# Side-chain swaps in a minibinder against an enoyl-CoA hydratase/phosphate acetyltransferase

The target was a bifunctional enoyl-CoA hydratase/phosphate acetyltransferase from Comamonadaceae, possibly just one domain of it.

Target sequence: MADFEAAALAPVGPGYRFSRSHTFDEAQVRAFALAAGDENPLHHDAAFARGTRFGGLIASATHTTSLLMGLTASHFATKGKVLGMNFSVDLLRPVRASETVLIEWGVTSMAAHSKGGCVLELQGAIKSADDRTSVLAQGTVLFTPAS

Starting binder: SDEDSQILALARAAAPLAKRFRATEKPLDWLVPFRLTRKGEPVALIWAKVRAYRDRRGRLKLRLTFTLPDGKKRTVTVTLEERDGEFRVARITR

Structure prediction before any mutation:
């Protein structure tokens, strides 16, 4: 009868989600803030940070935002070509330099693009171990699946 | 033909996805990777654009757009039937 069979893998579109865990440490936080040109002592000077209401180093907003953006690239690059178009973030709670967080995204909409790719609208977050949201994000990427 | 068999395989693999679509009142677009095999051997990973919608008569349909391994781009419309909560291919229109 039929010579061919097919199996559907996870659809990409509304409701599609992906995530990655990330563990911060002080060396990582200092190095990233330096590379980003963020000289706020909250990201560099542990003695200074201990004296604040945070009680220790916190990750820079440049660091947390970059991890959010980077996950969209890393996730889709294995499946095709991906280009970031727009990202916005709300910085809600500090992320401590000792934390393990969950970085997550969900696709909220998908639309065809003239060059055979699709524009994906994404909603994302960085969540602490107690499931509280530290960073809330929105993003738009152009994804062209591998042929 | 190989083309007909490939199209039927993709349509049959897509039909169960209708469960994800039926709860919405709006058309949904998806990119779906299909693993295509022949006699158990891998042939291709086919990325299809799948639009789920109801036509003006209320029938649930999937519109699939994909490129076959021979390089030919195809668009087909799959009309679905639902029995006991499962979706099956009723018709394929090219």
């Amino acid at each position: 009868m039929a010579d061919f069979e097919a199996a559907a893998l996870a659809p990409v579109g509304p409701g599609y989600r992906f995530s990655r865990s990330h563990t911060f440490d002080e060396a990582q936080v200092r190095a990233f803030a330096l590379a980003a040109g963020d000289e706020n002592p909250l990201h560099h000077d542990a003695a200074f940070a201990r004296g604040t209401r945070f009680g220790g180093l916190i990750a820079s907003a440049t660091h947390t935002t970059s991890l959010l953006m980077g996950l969209t690239a890393s996730h889709f690059a294995t499946k095709g070509k991906v280009l970031g178009m727009n990202f916005s973030v709300d910085l809600l709670r500090p992320v401590r330099a000792s934390e393990t967080v969950l970085i997550e995204w969900g696709v909220t909409s998908m639309a065809a693009h003239s060059k055979g790719g699709c524009v994906l609208e994404l909603q994302g977050a960085i969540k602490s171990a107690d499931d509280r949201t530290s960073v809330l994000a929105q993003g738009t990427v152009l994804f062209t699946p591998a042929s | 033909s190989d083309e007909d068999s490939q199209i039927l395989a993709l349509a049959r693999a897509a039909a169960p996805l209708a469960k994800r679509f039926r709860a919405t009142e709006k058309p949904l677009d998806w990119l779906v990777p299909f693993r295509l095999t022949r006699k158990g051997e891998p042939v291709a990973l086919i990325w299809a654009k799948v639009r789920a919608y109801r036509d003006r008569r209320g029938r649930l349909k999937l519109r699939l757009t994909f490129t076959l391994p021979d390089g030919k781009k195809r668009t087909v419309t799959v009309t679905l039937e639902e029995r006991d909560g499962e979706f099956r291919v009723a018709r394929i229109t090219r």

All structures here were computed rather than measured, so take every effect on binding as a prediction.

Trial 1. With Ser5→Glu engineered into the binder, the target was predicted to find it an essentially unchanged partner. Serine, in the binder's first helix, had hydrogen-bonded to the backbone of target Asp3 and Phe4. Glutamate lost those bonds and put like charge near Asp3, but still touched Phe4. A new bond from binder Thr37 to the target backbone may have compensated. We kept serine.

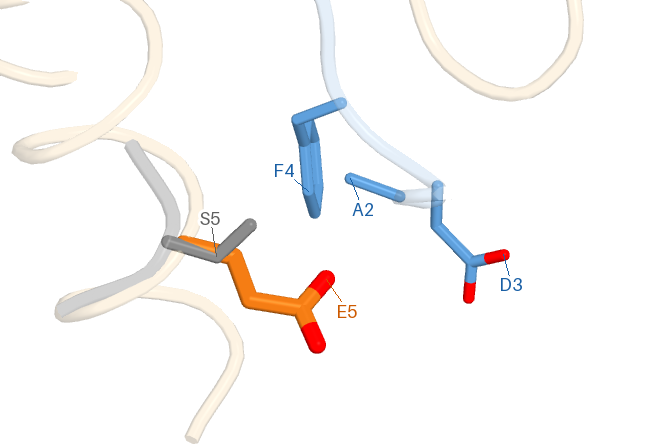
Ser5→Glu beside target Ala2, Asp3 and Phe4, with the old side chain gray, the new one orange and target residues blue. These views use one predicted model apiece and draw its polar contacts as dashes; the description keeps to bonds found in a majority of the models.

Trial 2. Trp47→Gln made predicted binding far weaker. From the binder's second strand, tryptophan had spanned target Val12, Lys79, Phe143 and Pro145. Glutamine reached only Pro145, probably being too small and polar to cover this largely hydrophobic patch. Tryptophan stayed.

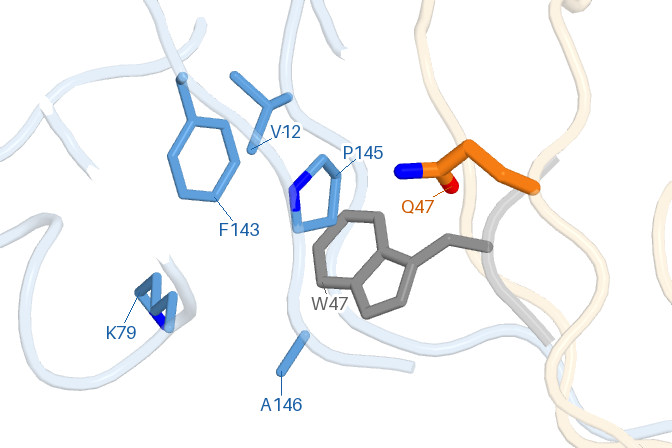
Trp47→Gln with target Val12, Lys79, Phe143 and Pro145.

Trial 3. Looking at Asp29→Asn, the computed binding verdict was favorable. Both side chains, on the binder's first strand, rested against target Met110, and a neutral amide plausibly suited that nonpolar neighbor better than a charge. Next door, binder Trp30 gained a hydrogen bond to the backbone of target Pro14, while binder Leu31 left Met110. This became the incumbent.

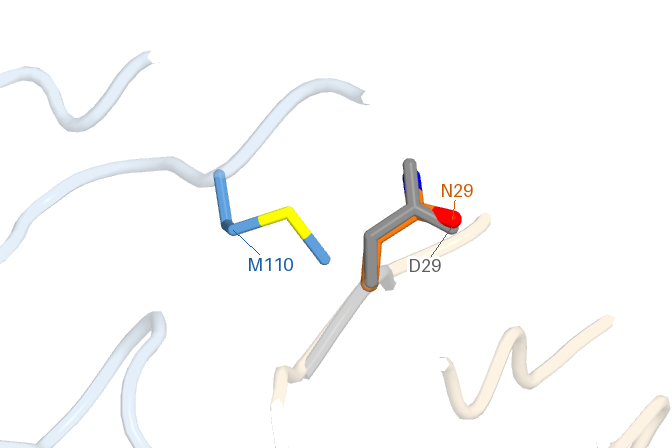
Asp29→Asn beside target Met110.

Trial 4. With Ser5→Met, modeled binding weakened sharply. Methionine touched target Ala2 and Phe4 but gave up serine's hydrogen bonds, and the Trp30 bond to target Pro14 vanished too. Glutamate had shed serine's bonds harmlessly, so their loss alone could not explain this. Perhaps the greasy side chain unsettled the wider fit. The incumbent stood.

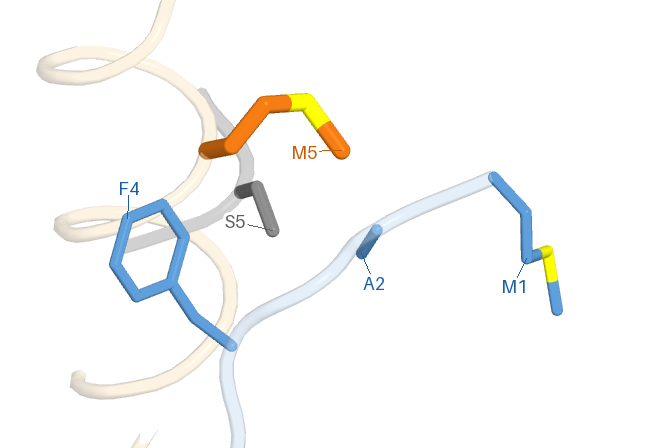
Ser5→Met near target Met1, Ala2 and Phe4, with the old binder laid onto the new pose.

Trial 5. Next came Ala23→Arg/Lys49→Phe, a predicted improvement on the incumbent. Position 23, in a binder loop, made no lasting target contact either way. On the second strand, lysine had only grazed target Ala112 and Cys118, whereas phenylalanine lay across Met110, Ala111, Ala112 and Cys118. That looked like useful hydrophobic coverage, although this trial could not separate the swaps. We carried both forward.

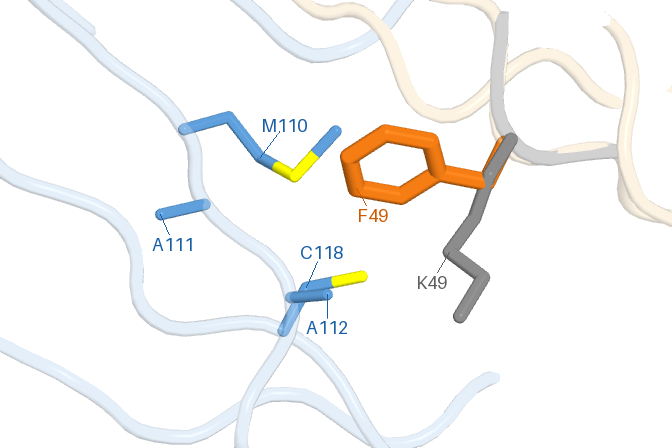
Lys49→Phe with target Met110, Ala111, Ala112 and Cys118.

Trial 6. The computed binding call for Pro33→Ala was a loss. Alanine, on the first strand, preserved both the backbone hydrogen bond and the packing with target Leu9, though binder Trp47 slipped off target Val12. The local contacts offered little explanation; proline may have held the strand in a useful shape. We retained it.

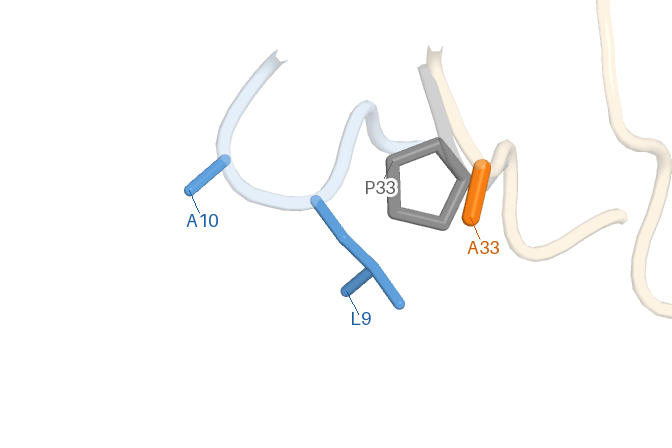
Pro33→Ala beside target Leu9 and Ala10.

Trial 7. When Ser5→Glu was built into the current incumbent, the target was again expected to find it much the same partner. Serine's bond to the backbone of target Phe4 gave way to packing against that residue and a bond to the backbone of Asp3. Repulsion from Asp3's charge may have offset any benefit. Serine stayed.

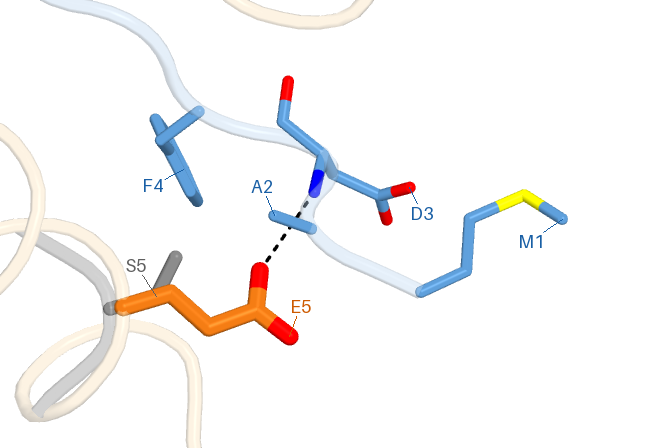
Ser5→Glu near target Met1, Ala2, Asp3 and Phe4.

Trial 8. Phe49→Lys made predicted binding weaker. Lysine touched target Cys118 but abandoned Met110, Ala111 and Ala112. Because binder Arg23 remained in place, this reversal isolated phenylalanine's contribution and supported the idea that the patch preferred a broad nonpolar face. We kept Phe49.

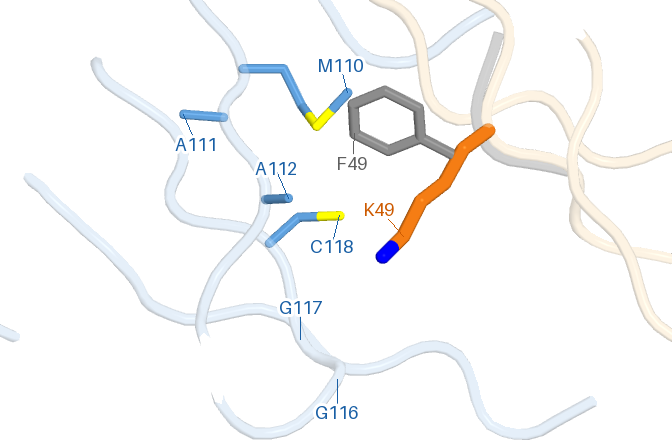
Phe49→Lys with target Met110, Ala111, Ala112 and Cys118.

Trial 9. Looking at Arg35→Leu/Leu45→Val, the modeled verdict was unfavorable. Position 35, on the first strand, kept its backbone hydrogen bond with target Ala7. On the second strand, shortening Leu45 removed a faint contact with target Leu9. Such small changes did not settle which swap was responsible, and we took neither.

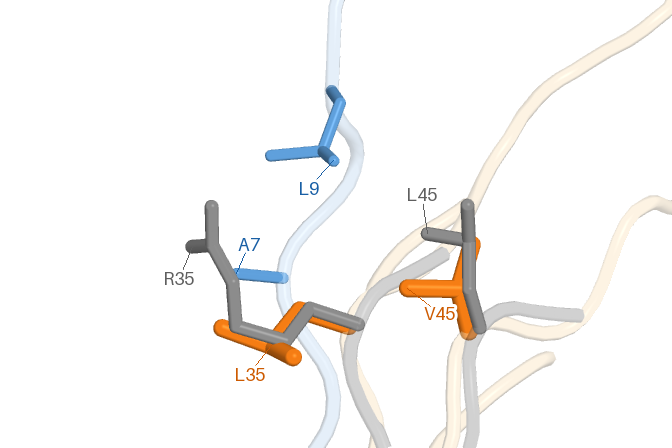
Arg35→Leu/Leu45→Val near target Ala7 and Leu9.

Trial 10. With Leu31→Ile, predicted binding improved. This first-strand residue retained its backbone bond with target Val12 and its contacts with Cys118, Phe143 and Pro145, and now also nestled against Val12. Isoleucine's branching favors strands and may have fitted this hydrophobic cluster better, even though binder Trp47 lost touch with Val12 and binder Phe49 with Cys118. This became the incumbent.

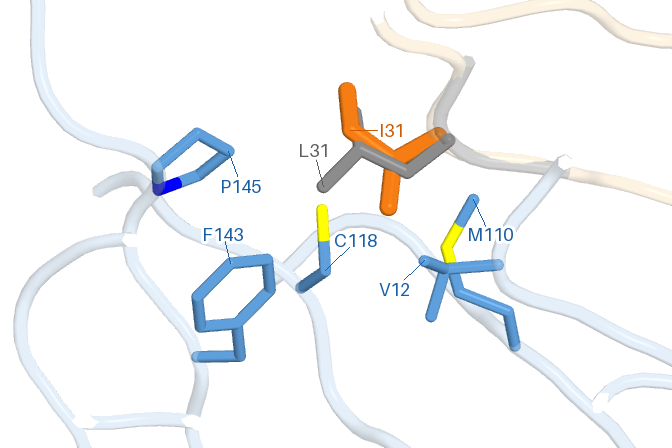
Leu31→Ile among target Val12, Cys118, Phe143 and Pro145.

Trial 11. Then came Trp30→Val/Leu45→Met, a computed regression from the incumbent. Tryptophan had lain along the target loop from Pro11 to Pro14. Valine stopped at Gly13, losing both the packing and the hydrogen bond at Pro14, while binder Ile31 left target Phe143. Methionine did gain firmer contact with target Leu9. Losing the ring was a plausible cause, but was not isolated. We dropped both swaps.

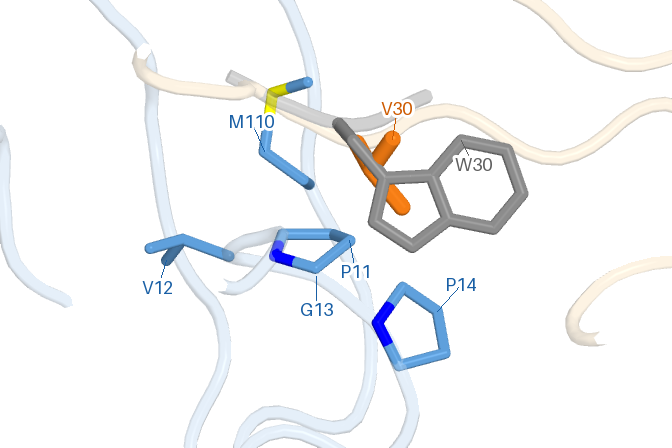
Trp30→Val along target Pro11, Val12, Gly13 and Pro14.

Trial 12. The predicted binding call for Arg35→Lys was no real change. Lysine preserved the positive charge and the backbone bond with target Ala7, and added a contact with Leu9 that brought no evident benefit. The main chain seemed to do most of the binding work here. Arginine stayed.

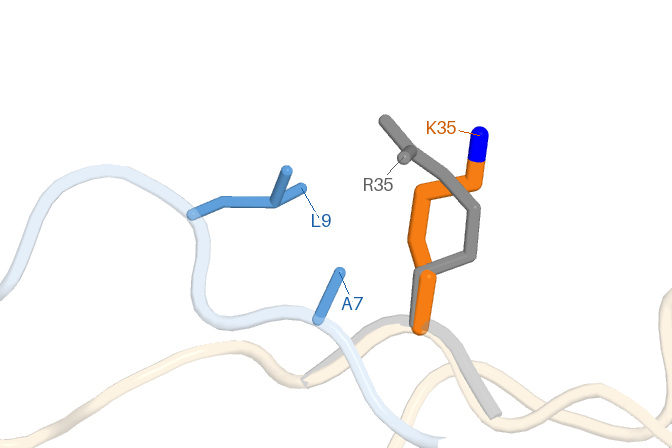
Arg35→Lys beside target Ala7 and Leu9.

Trial 13. With Leu10→Asn built in, the target was expected to find the binder a far looser partner. Leucine, in the first helix, had merely brushed target Ala6, and asparagine made no lasting contact. Yet the binder shifted, its Asp2 leaving target Phe4 and its Ser5 losing a bond to target Asp3. Leucine may have helped seat the helix within the binder's own fold. We kept it.

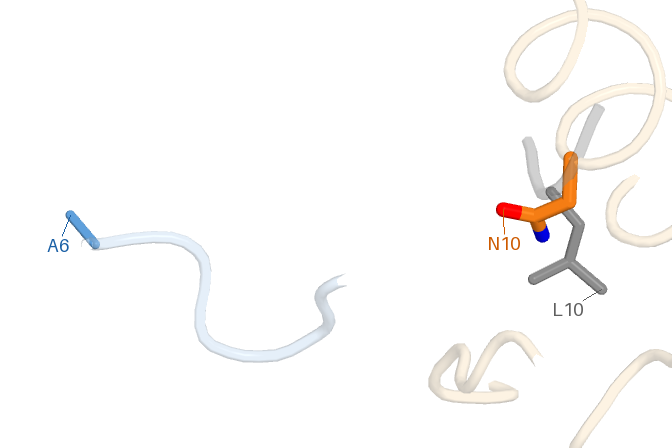
Leu10→Asn near target Ala6.

Trial 14. Arg20→Glu made modeled binding weaker. Arginine had reached from the first helix to lie against target Pro11, and glutamate lost that contact. The shorter side chain probably could not span the gap, though charge reversal may also have mattered. Arginine remained.

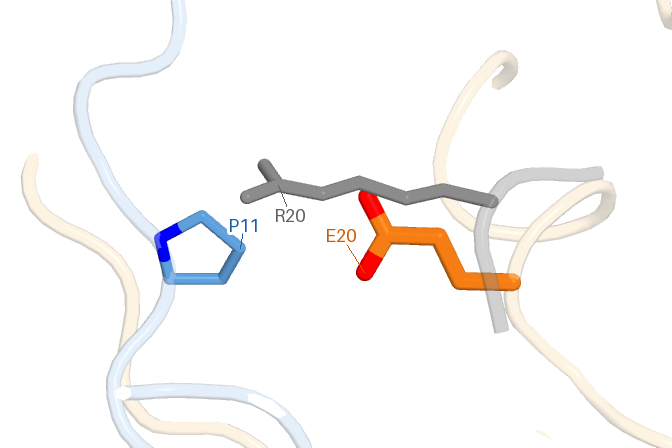
Arg20→Glu beside target Pro11.

Trial 15. Looking at Pro33→Asp, the predicted verdict was strongly unfavorable. The backbone bond and packing with target Leu9 survived, but binder Arg20 left target Pro11, and binder Trp30 lost its hold on target Pro14. As with alanine, proline's rigidity was gone, and a charge beside hydrophobic Leu9 may have deepened the damage. The incumbent stood.

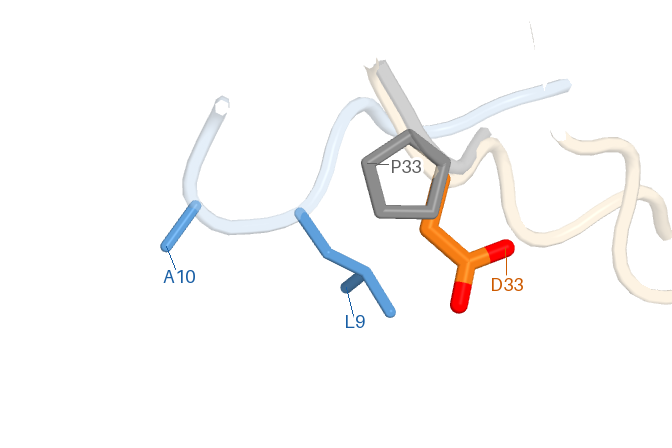
Pro33→Asp beside target Leu9 and Ala10.

The best design was therefore the one from trial 10, carrying Ala23→Arg/Asp29→Asn/Leu31→Ile/Lys49→Phe. Its interface was modeled with confidence, and its predicted binding was far better than the starting binder's.

Final binder: SDEDSQILALARAAAPLAKRFRRTEKPLNWIVPFRLTRKGEPVALIWAFVRAYRDRRGRLKLRLTFTLPDGKKRTVTVTLEERDGEFRVARITR

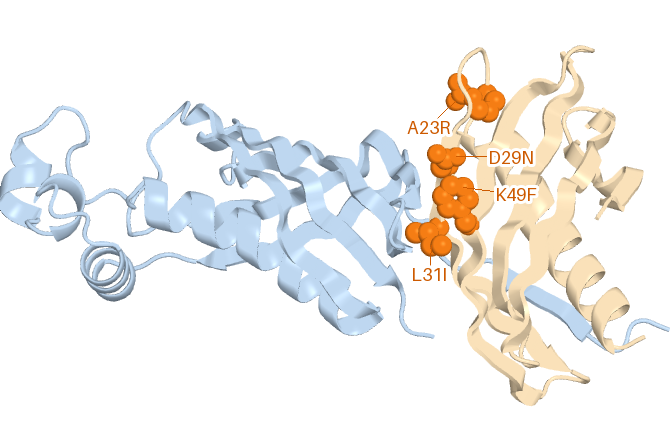
The final complex, with the target pale blue, the binder pale orange and side chains that differ from the start as orange spheres.

So what did this target want? The predictions favored a binder strand pairing with its N-terminal stretch, through backbone bonds from binder positions 31, 33, 35 and 37 to target Val12, Leu9, Ala7 and Glu5. The binder's first helix lay alongside, touching target Phe4, and binder Arg38 formed a salt bridge with target Asp3.

Around that framework, they favored hydrophobic coverage: branched Ile31 and broad Trp47 over target Phe143 and Pro145, and aromatic Phe49 over target Met110 and Ala112. They also preferred neutral Asn29, rigid Pro33, long Arg20, nonpolar Leu10 and, less certainly, Trp30 along the target's loop. Binder position 5 accepted serine or glutamate, and position 35 arginine or lysine, while Arg23 had no demonstrated role.

The predictions argued against charge at binder positions 29, 33 and 49, methionine at 5, glutamate at 20, and smaller polar replacements for Trp47 or Leu10, even though that leucine scarcely met the target.